Minibinder variants against Brachyspira hemerythrin

A loop tyrosine, offering both an aromatic ring and a hydroxyl group, marked the site on the target, hemerythrin from Brachyspira. A lysine and an arginine followed it in the chain, and nearby helices supplied nonpolar side chains.

Target sequence: MEEMVEITVRKGWIKWEERFKTGYKRIDNQHKELVNIINDLYETGVKGDIGDEEVQKAFKEIVKRTIDYATYHFAYEEKIMSAINYSAAKDHISKHRSFSLKIVDEVNSYERGDDLVIKDFITFLKDWLLNHIVLEDKKFIAEVKTTLAKMYEEEMN

Starting binder sequence: MAEIERRRARVKEILQILSADLPESSPEFQAAARRLEEIIDDPGENALEELEALIAFFDENDYSDFADLAKAMLRLERRARRLAQ

Folding the sequences together gives this model.
Amino acid sequence: MEEMVEITVRKGWIKWEERFKTGYKRIDNQHKELVNIINDLYETGVKGDIGDEEVQKAFKEIVKRTIDYATYHFAYEEKIMSAINYSAAKDHISKHRSFSLKIVDEVNSYERGDDLVIKDFITFLKDWLLNHIVLEDKKFIAEVKTTLAKMYEEEMN
Amino acid sequence: MAEIERRRARVKEILQILSADLPESSPEFQAAARRLEEIIDDPGENALEELEALIAFFDENDYSDFADLAKAMLRLERRARRLAQ
């Protein structure tokens, strides 16, 4: 019986590590899914024969999945930030916006046929995501926990 | 009492966000999340015991986000009962 849907990071270029855990399973699952999508980009865009028409088609579909899932994930986090009045929300959202703009720029460059950009783009996605998880999302979740703990304060008096 | 109600509303808002697009195949989790929302809306006589059971369930299944919400609600309900004395 399946008690809980847990997203598993499949064997691939990026390996899931304990240090990426925020402790909130819904957010951790979304991060794992983004890792899986980036691993699929690597398999198709770097290890695949990108000159082949079917490989190009698959790569473009995975790029679309990346945009769609990142948009979903950022919106999810931003709703929680609003609900707790997260103190660093503006800076955090700005980083989400900057990442989204960079993806759009790189998709435009790919459509112009610059093959050298593909590996650099996928490496950028990996580095950005892993650093964002460790540096920004962990701080965000820590403040969610603190906000919920403040609801306890008057119990102690 | 107005402060307790404001904090309940905040807990409910966060619960609704965490529950949105919940891709659960486990009927046990779905029932637990639903029960937590029901208790927030209308705590019954056994709310404290039910909240402790929900906390244990969420912790056992590594749902620390839902466990944190249930813990916040447990504290708010305890305070509400103390003020009603």

That tyrosine, target Y24, met D65 and D68 of binder helix 4, a helix that also reached target L148 and Y152. Binder helix 1 lay against target I80, I84 and M151. All structures and outcomes here were computed, with each verdict resting on a model's assessment of the interface and none on an experiment. Each candidate was made from, and compared with, the best design so far, called the parent.

S64->T, in binder helix 4, was predicted to be neutral. Serine had hydrogen-bonded to the backbone of target G23, whereas threonine only grazed G23, Y24 and K145, suggesting that the bond mattered little. The parent was kept.

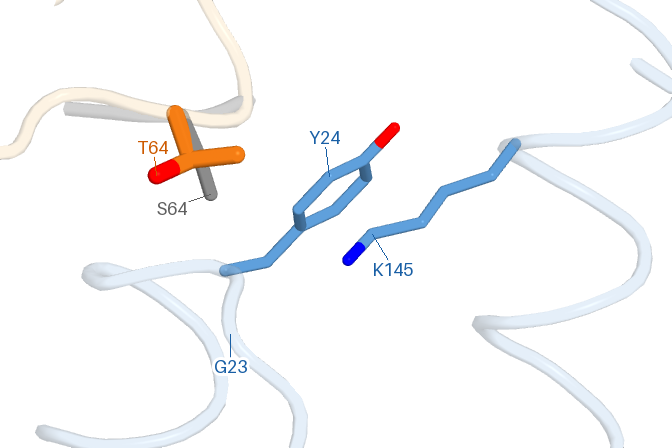
S64->T near target G23, Y24 and K145, with the old side chain gray, the new one orange and target residues blue. The close-ups each come from a single predicted structure, whose polar contacts are dashed; the text goes by what most predictions agree on, which may be fewer bonds.

D65->E, one position along, was predicted to be beneficial and was carried forward. Aspartate had rested against target Y24. Glutamate kept that contact, added K25 and hydrogen-bonded to the backbone of K25 and R26, although binder R79 stopped packing against target E154. The extra methylene probably brought the carboxylate within reach of the backbone amides.

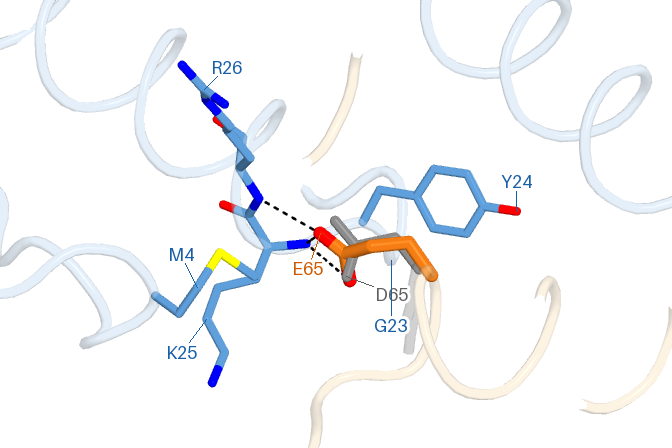
D65->E with target G23, Y24, K25 and R26.

With L22->G, in the loop after helix 1, the binder was predicted to bind more weakly, and leucine stayed. It had leaned on target M4, while glycine only skimmed R26 and Y72. The pose shifted, and binder E65 lost its bond to target K25. Removing the side chain may have loosened the loop.

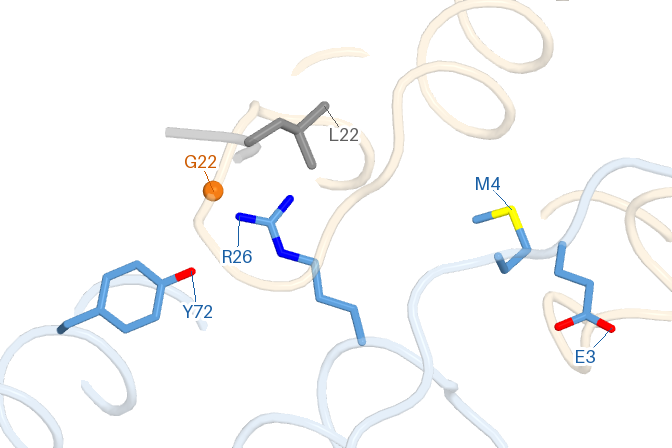
L22->G with target M4, R26 and Y72.

The candidate combining E65->R and L69->F in helix 4 was less likely to bind, by the model, and was dropped. It adopted a different pose. Position 65 left target Y24, K25 and R26 for Y152, and position 69 left target L148 for Y152 and M156. This comparison could not apportion the loss between the mutations.

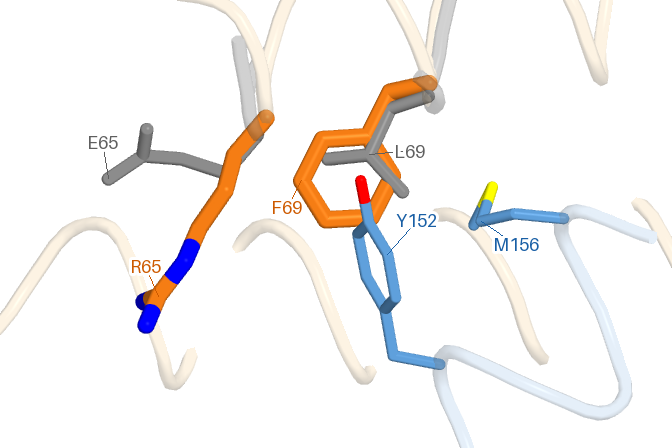
E65->R and L69->F near target Y152 and M156, with the old binder overlaid on the new pose.

I17->Y, in helix 1, was expected to give a weaker binder and was not kept. Isoleucine had fitted against target K79 and I80, but tyrosine sat on S82 and A83 in a shifted pose. The backbone bonds from binder L18 and A20 to target R26 disappeared. The ring was plausibly too bulky for the original spot.

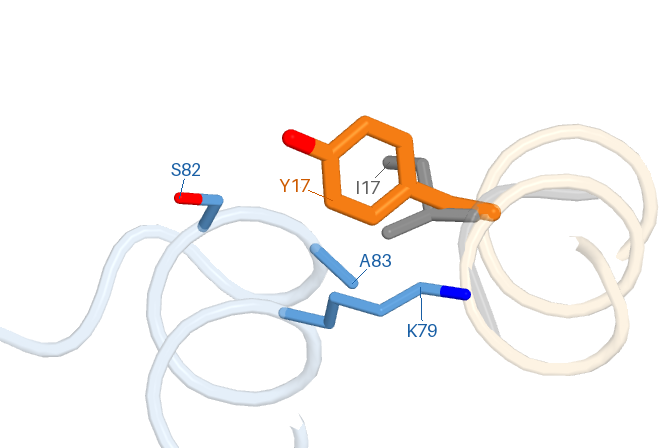
I17->Y near target K79, S82 and A83, with the old binder overlaid on the new pose.

L18->M, also in helix 1, was predicted to be strongly beneficial, and this candidate became the parent. Leucine had contributed a backbone hydrogen bond to target R26. Methionine preserved it and also settled against target Y24 and I80. Its longer, unbranched chain apparently reached nonpolar surface that leucine had missed.

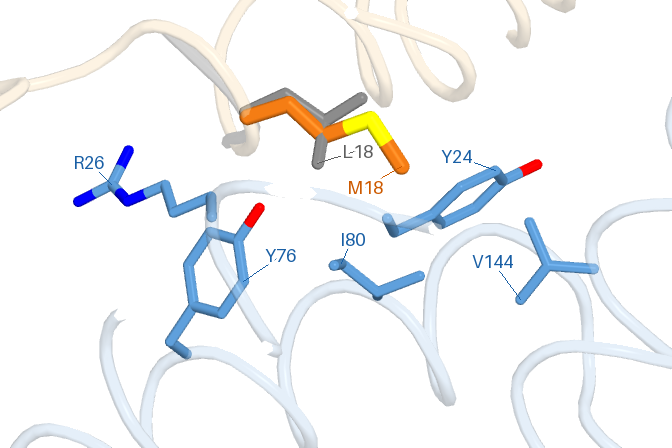
L18->M with target Y24, R26, Y76 and I80.

The candidate with R7->Q, earlier in helix 1, was predicted to bind more tightly and replaced the parent. Both side chains lay against target M151, but arginine's hydrogen bond to the M151 backbone gave way to one from glutamine to target E154. A shorter, uncharged polar group may have fitted this spot more easily.

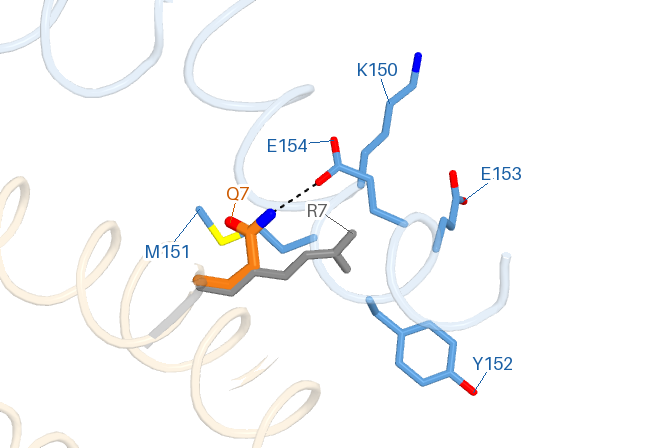
R7->Q with target K150, M151 and E154.

E28->H, in helix 2, left predicted binding about the same and was not adopted. Glutamate had only brushed target E2, while histidine contacted and hydrogen-bonded to target E3. Binder S26 meanwhile lost its contact with E2, so the changes may have offset each other.

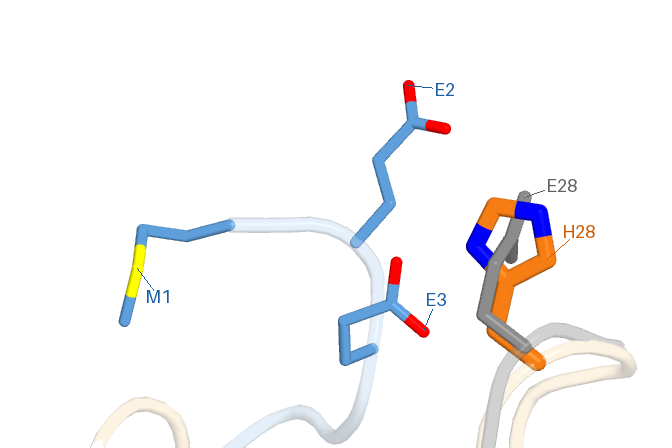
E28->H with target M1, E2 and E3.

R82->H, near the end of helix 4, was predicted to be neutral. Neither residue held a lasting contact with the target in this comparison, and arginine remained.

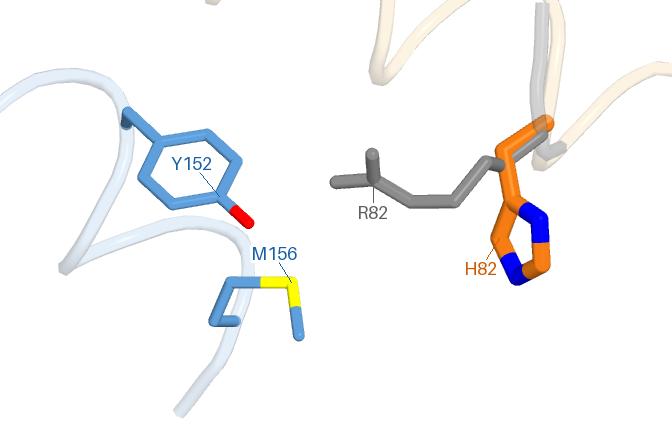
R82->H with target Y152 and M156.

Together, S64->P and R75->G in helix 4 made the design more likely to bind, by the model, and both were carried forward. Serine had by then rested on target Y24 and arginine on target Y152, and their replacements made only glancing contact. Binder K71 gained contact with Y152 and binder S26 bonded to target E3, while binder N61 lost its backbone bond to target K25. These exchanges did not clearly explain the gain. Proline may have steadied the start of the helix, but neither mutation was tried alone.

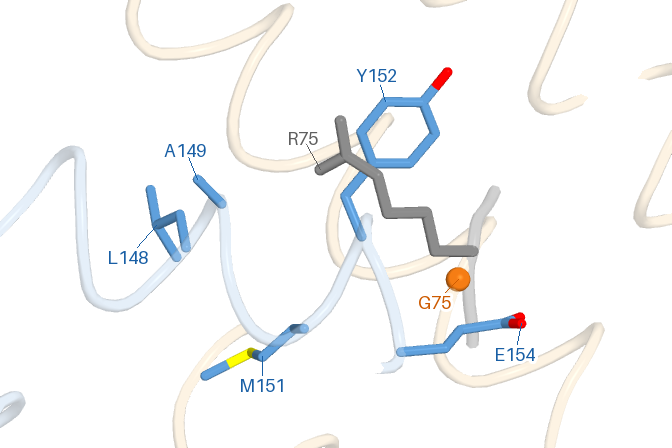
R75->G with target M151, Y152 and E154.

K71->M, in helix 4, made no appreciable difference to the prediction, so lysine stayed. Both residues lay against target Y152, which suggested that this contact depended more on a flexible carbon chain than on charge.

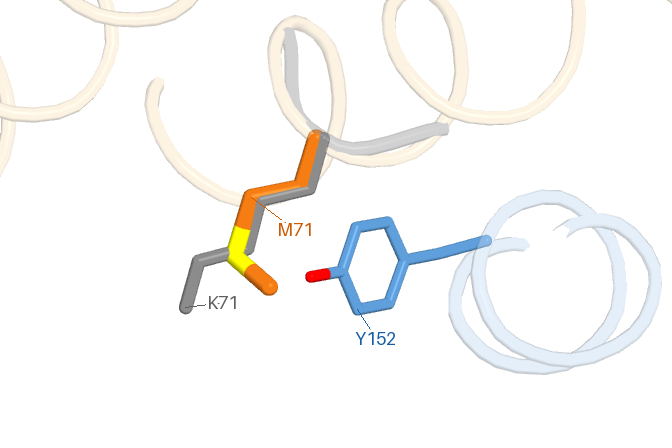
K71->M beside target Y152.

Q7->N was predicted to be neutral, and glutamine was retained. In this parent, glutamine touched target M151 without its earlier bond to E154, and asparagine did the same. Either amide seemed adequate at this helix 1 position.

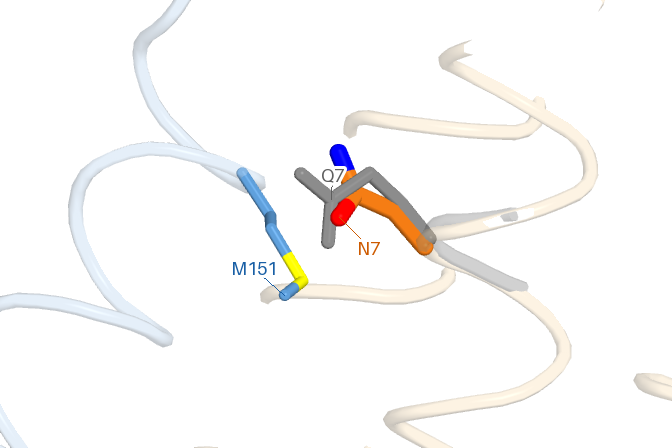
Q7->N beside target M151.

The E28->D candidate was expected to bind about as well as the parent, which was kept. Glutamate in helix 2 had sat near the like charge of target E3, whereas aspartate had no stable contact. Any repulsion there was probably minor.

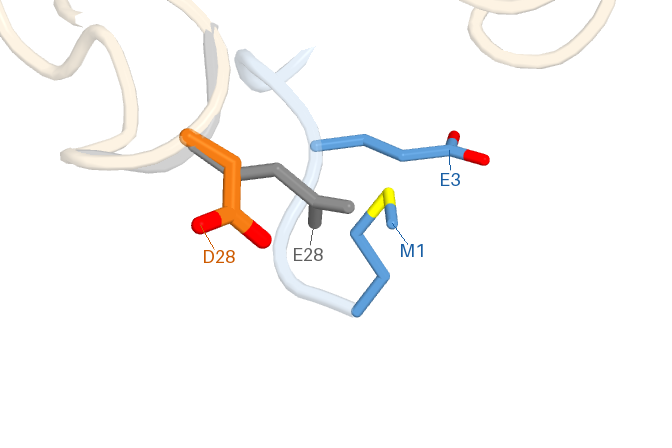
E28->D with target M1 and E3.

L22->W, in the binder loop, was neutral by the model and was not taken up. Leucine had touched target M4 and R26, and tryptophan kept only R26. Binder D21 gained a backbone bond to R26, while binder S26 lost its hold on target E3. Alongside the glycine result, this suggested that the loop needed a substantial side chain but accepted different shapes.

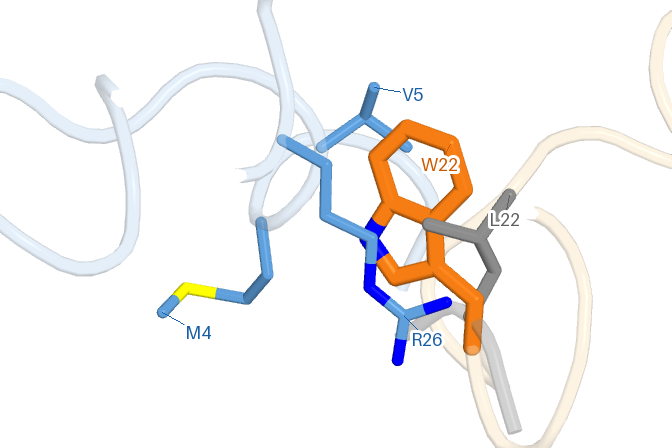
L22->W with target M4, V5 and R26.

E65->R, this time alone, was predicted to be strongly deleterious, and glutamate stayed. Arginine still touched target Y24 and bonded to the G23 backbone, but it gave up the backbone bonds to K25 and R26 and lay against the like charge of target K145. Binder M18 also came away from target Y24 and I80. Arginine's side chain cannot accept hydrogen bonds from backbone amides, which, together with charge repulsion, probably accounted for the loss.

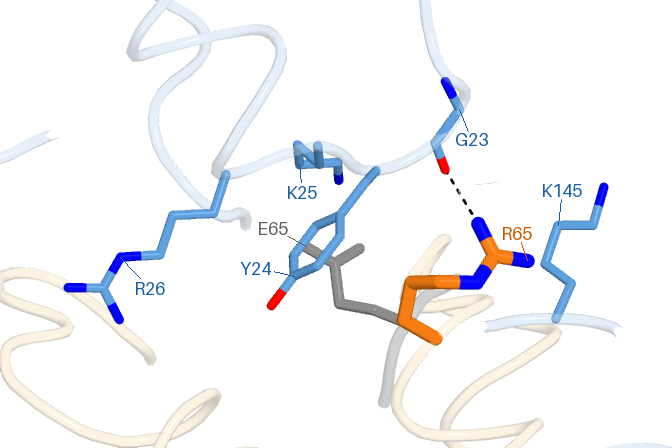
E65->R with target G23, Y24, K25, R26 and K145.

With M18->F in helix 1, predicted binding was essentially unchanged, and methionine remained. Phenylalanine kept the contacts with target Y24 and I80 and the backbone bond to R26, and it added packing against R26 and Y76. Elsewhere, binder S26 lost contact with target E3. Reaching Y24 and I80, as both residues did and leucine had not, seemed to matter more than covering extra surface.

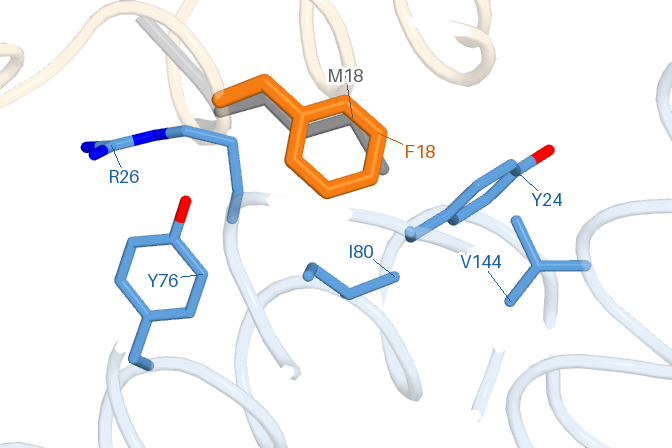
M18->F with target Y24, R26, Y76 and I80.

A72->L, in helix 4, was expected to give a much weaker binder and was rejected. Alanine had nestled against target L148 and M151, while leucine met M151 and Y152. Binder V11 and L76 lost contact with M151, and binder D68 no longer packed against target Y24. The larger side chain probably wedged apart surfaces that had fitted closely.

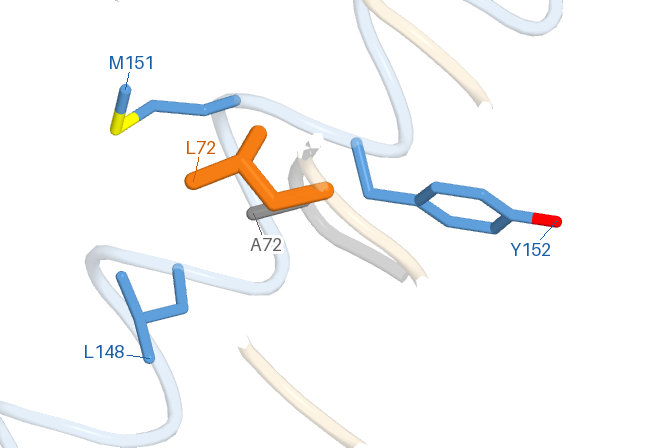
A72->L with target L148, M151 and Y152.

E28->L was predicted to be neutral, leaving the parent in place. It removed the negative charge near target E3 and formed no persistent contact of its own. As with histidine and aspartate, this helix 2 position appeared to have little influence.

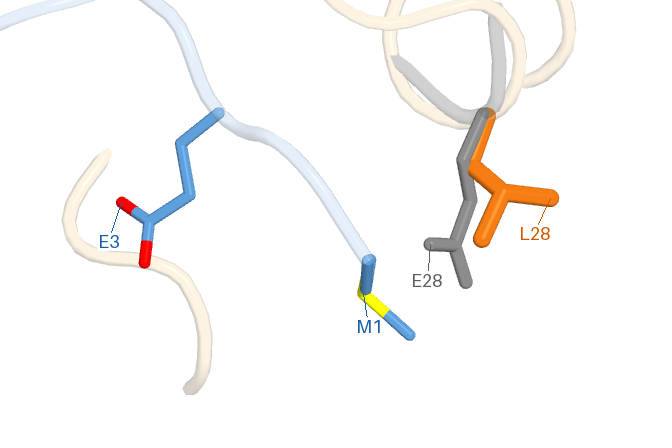
E28->L with target M1 and E3.

The best design overall carried R7->Q, L18->M, S64->P, D65->E and R75->G. It was predicted to bind far more tightly than the start, and its interface was modelled with confidence.

Final binder sequence: MAEIERQRARVKEILQIMSADLPESSPEFQAAARRLEEIIDDPGENALEELEALIAFFDENDYPEFADLAKAMLGLERRARRLAQ

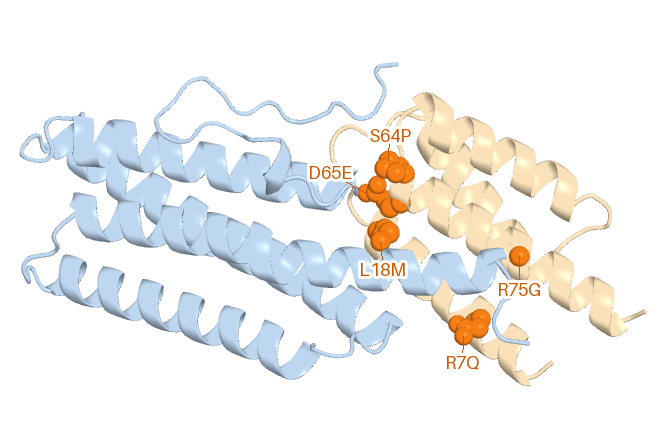
The whole final complex, with the target pale blue, the binder pale orange and side chains that differ from the start as orange spheres.

Overall, the predictions favored a binder that engaged target Y24, K25 and R26 using both helix 1 and helix 4. Binder position 65 did best with glutamate, an acceptor long enough to reach the target backbone. Position 18 called for a nonpolar side chain, methionine or phenylalanine, that spanned target Y24 and I80. Near target M151, the model preferred a small alanine at binder position 72 and an uncharged amide at position 7. Proline at 64 and glycine at 75 were supported only as a pair, and binder positions 28, 71 and 82 tolerated the replacements tried.

The changes to avoid, by the same predictions, were arginine at binder position 65, added bulk at 72, tyrosine in place of isoleucine at 17, and glycine at 22, where leucine or tryptophan served about equally well.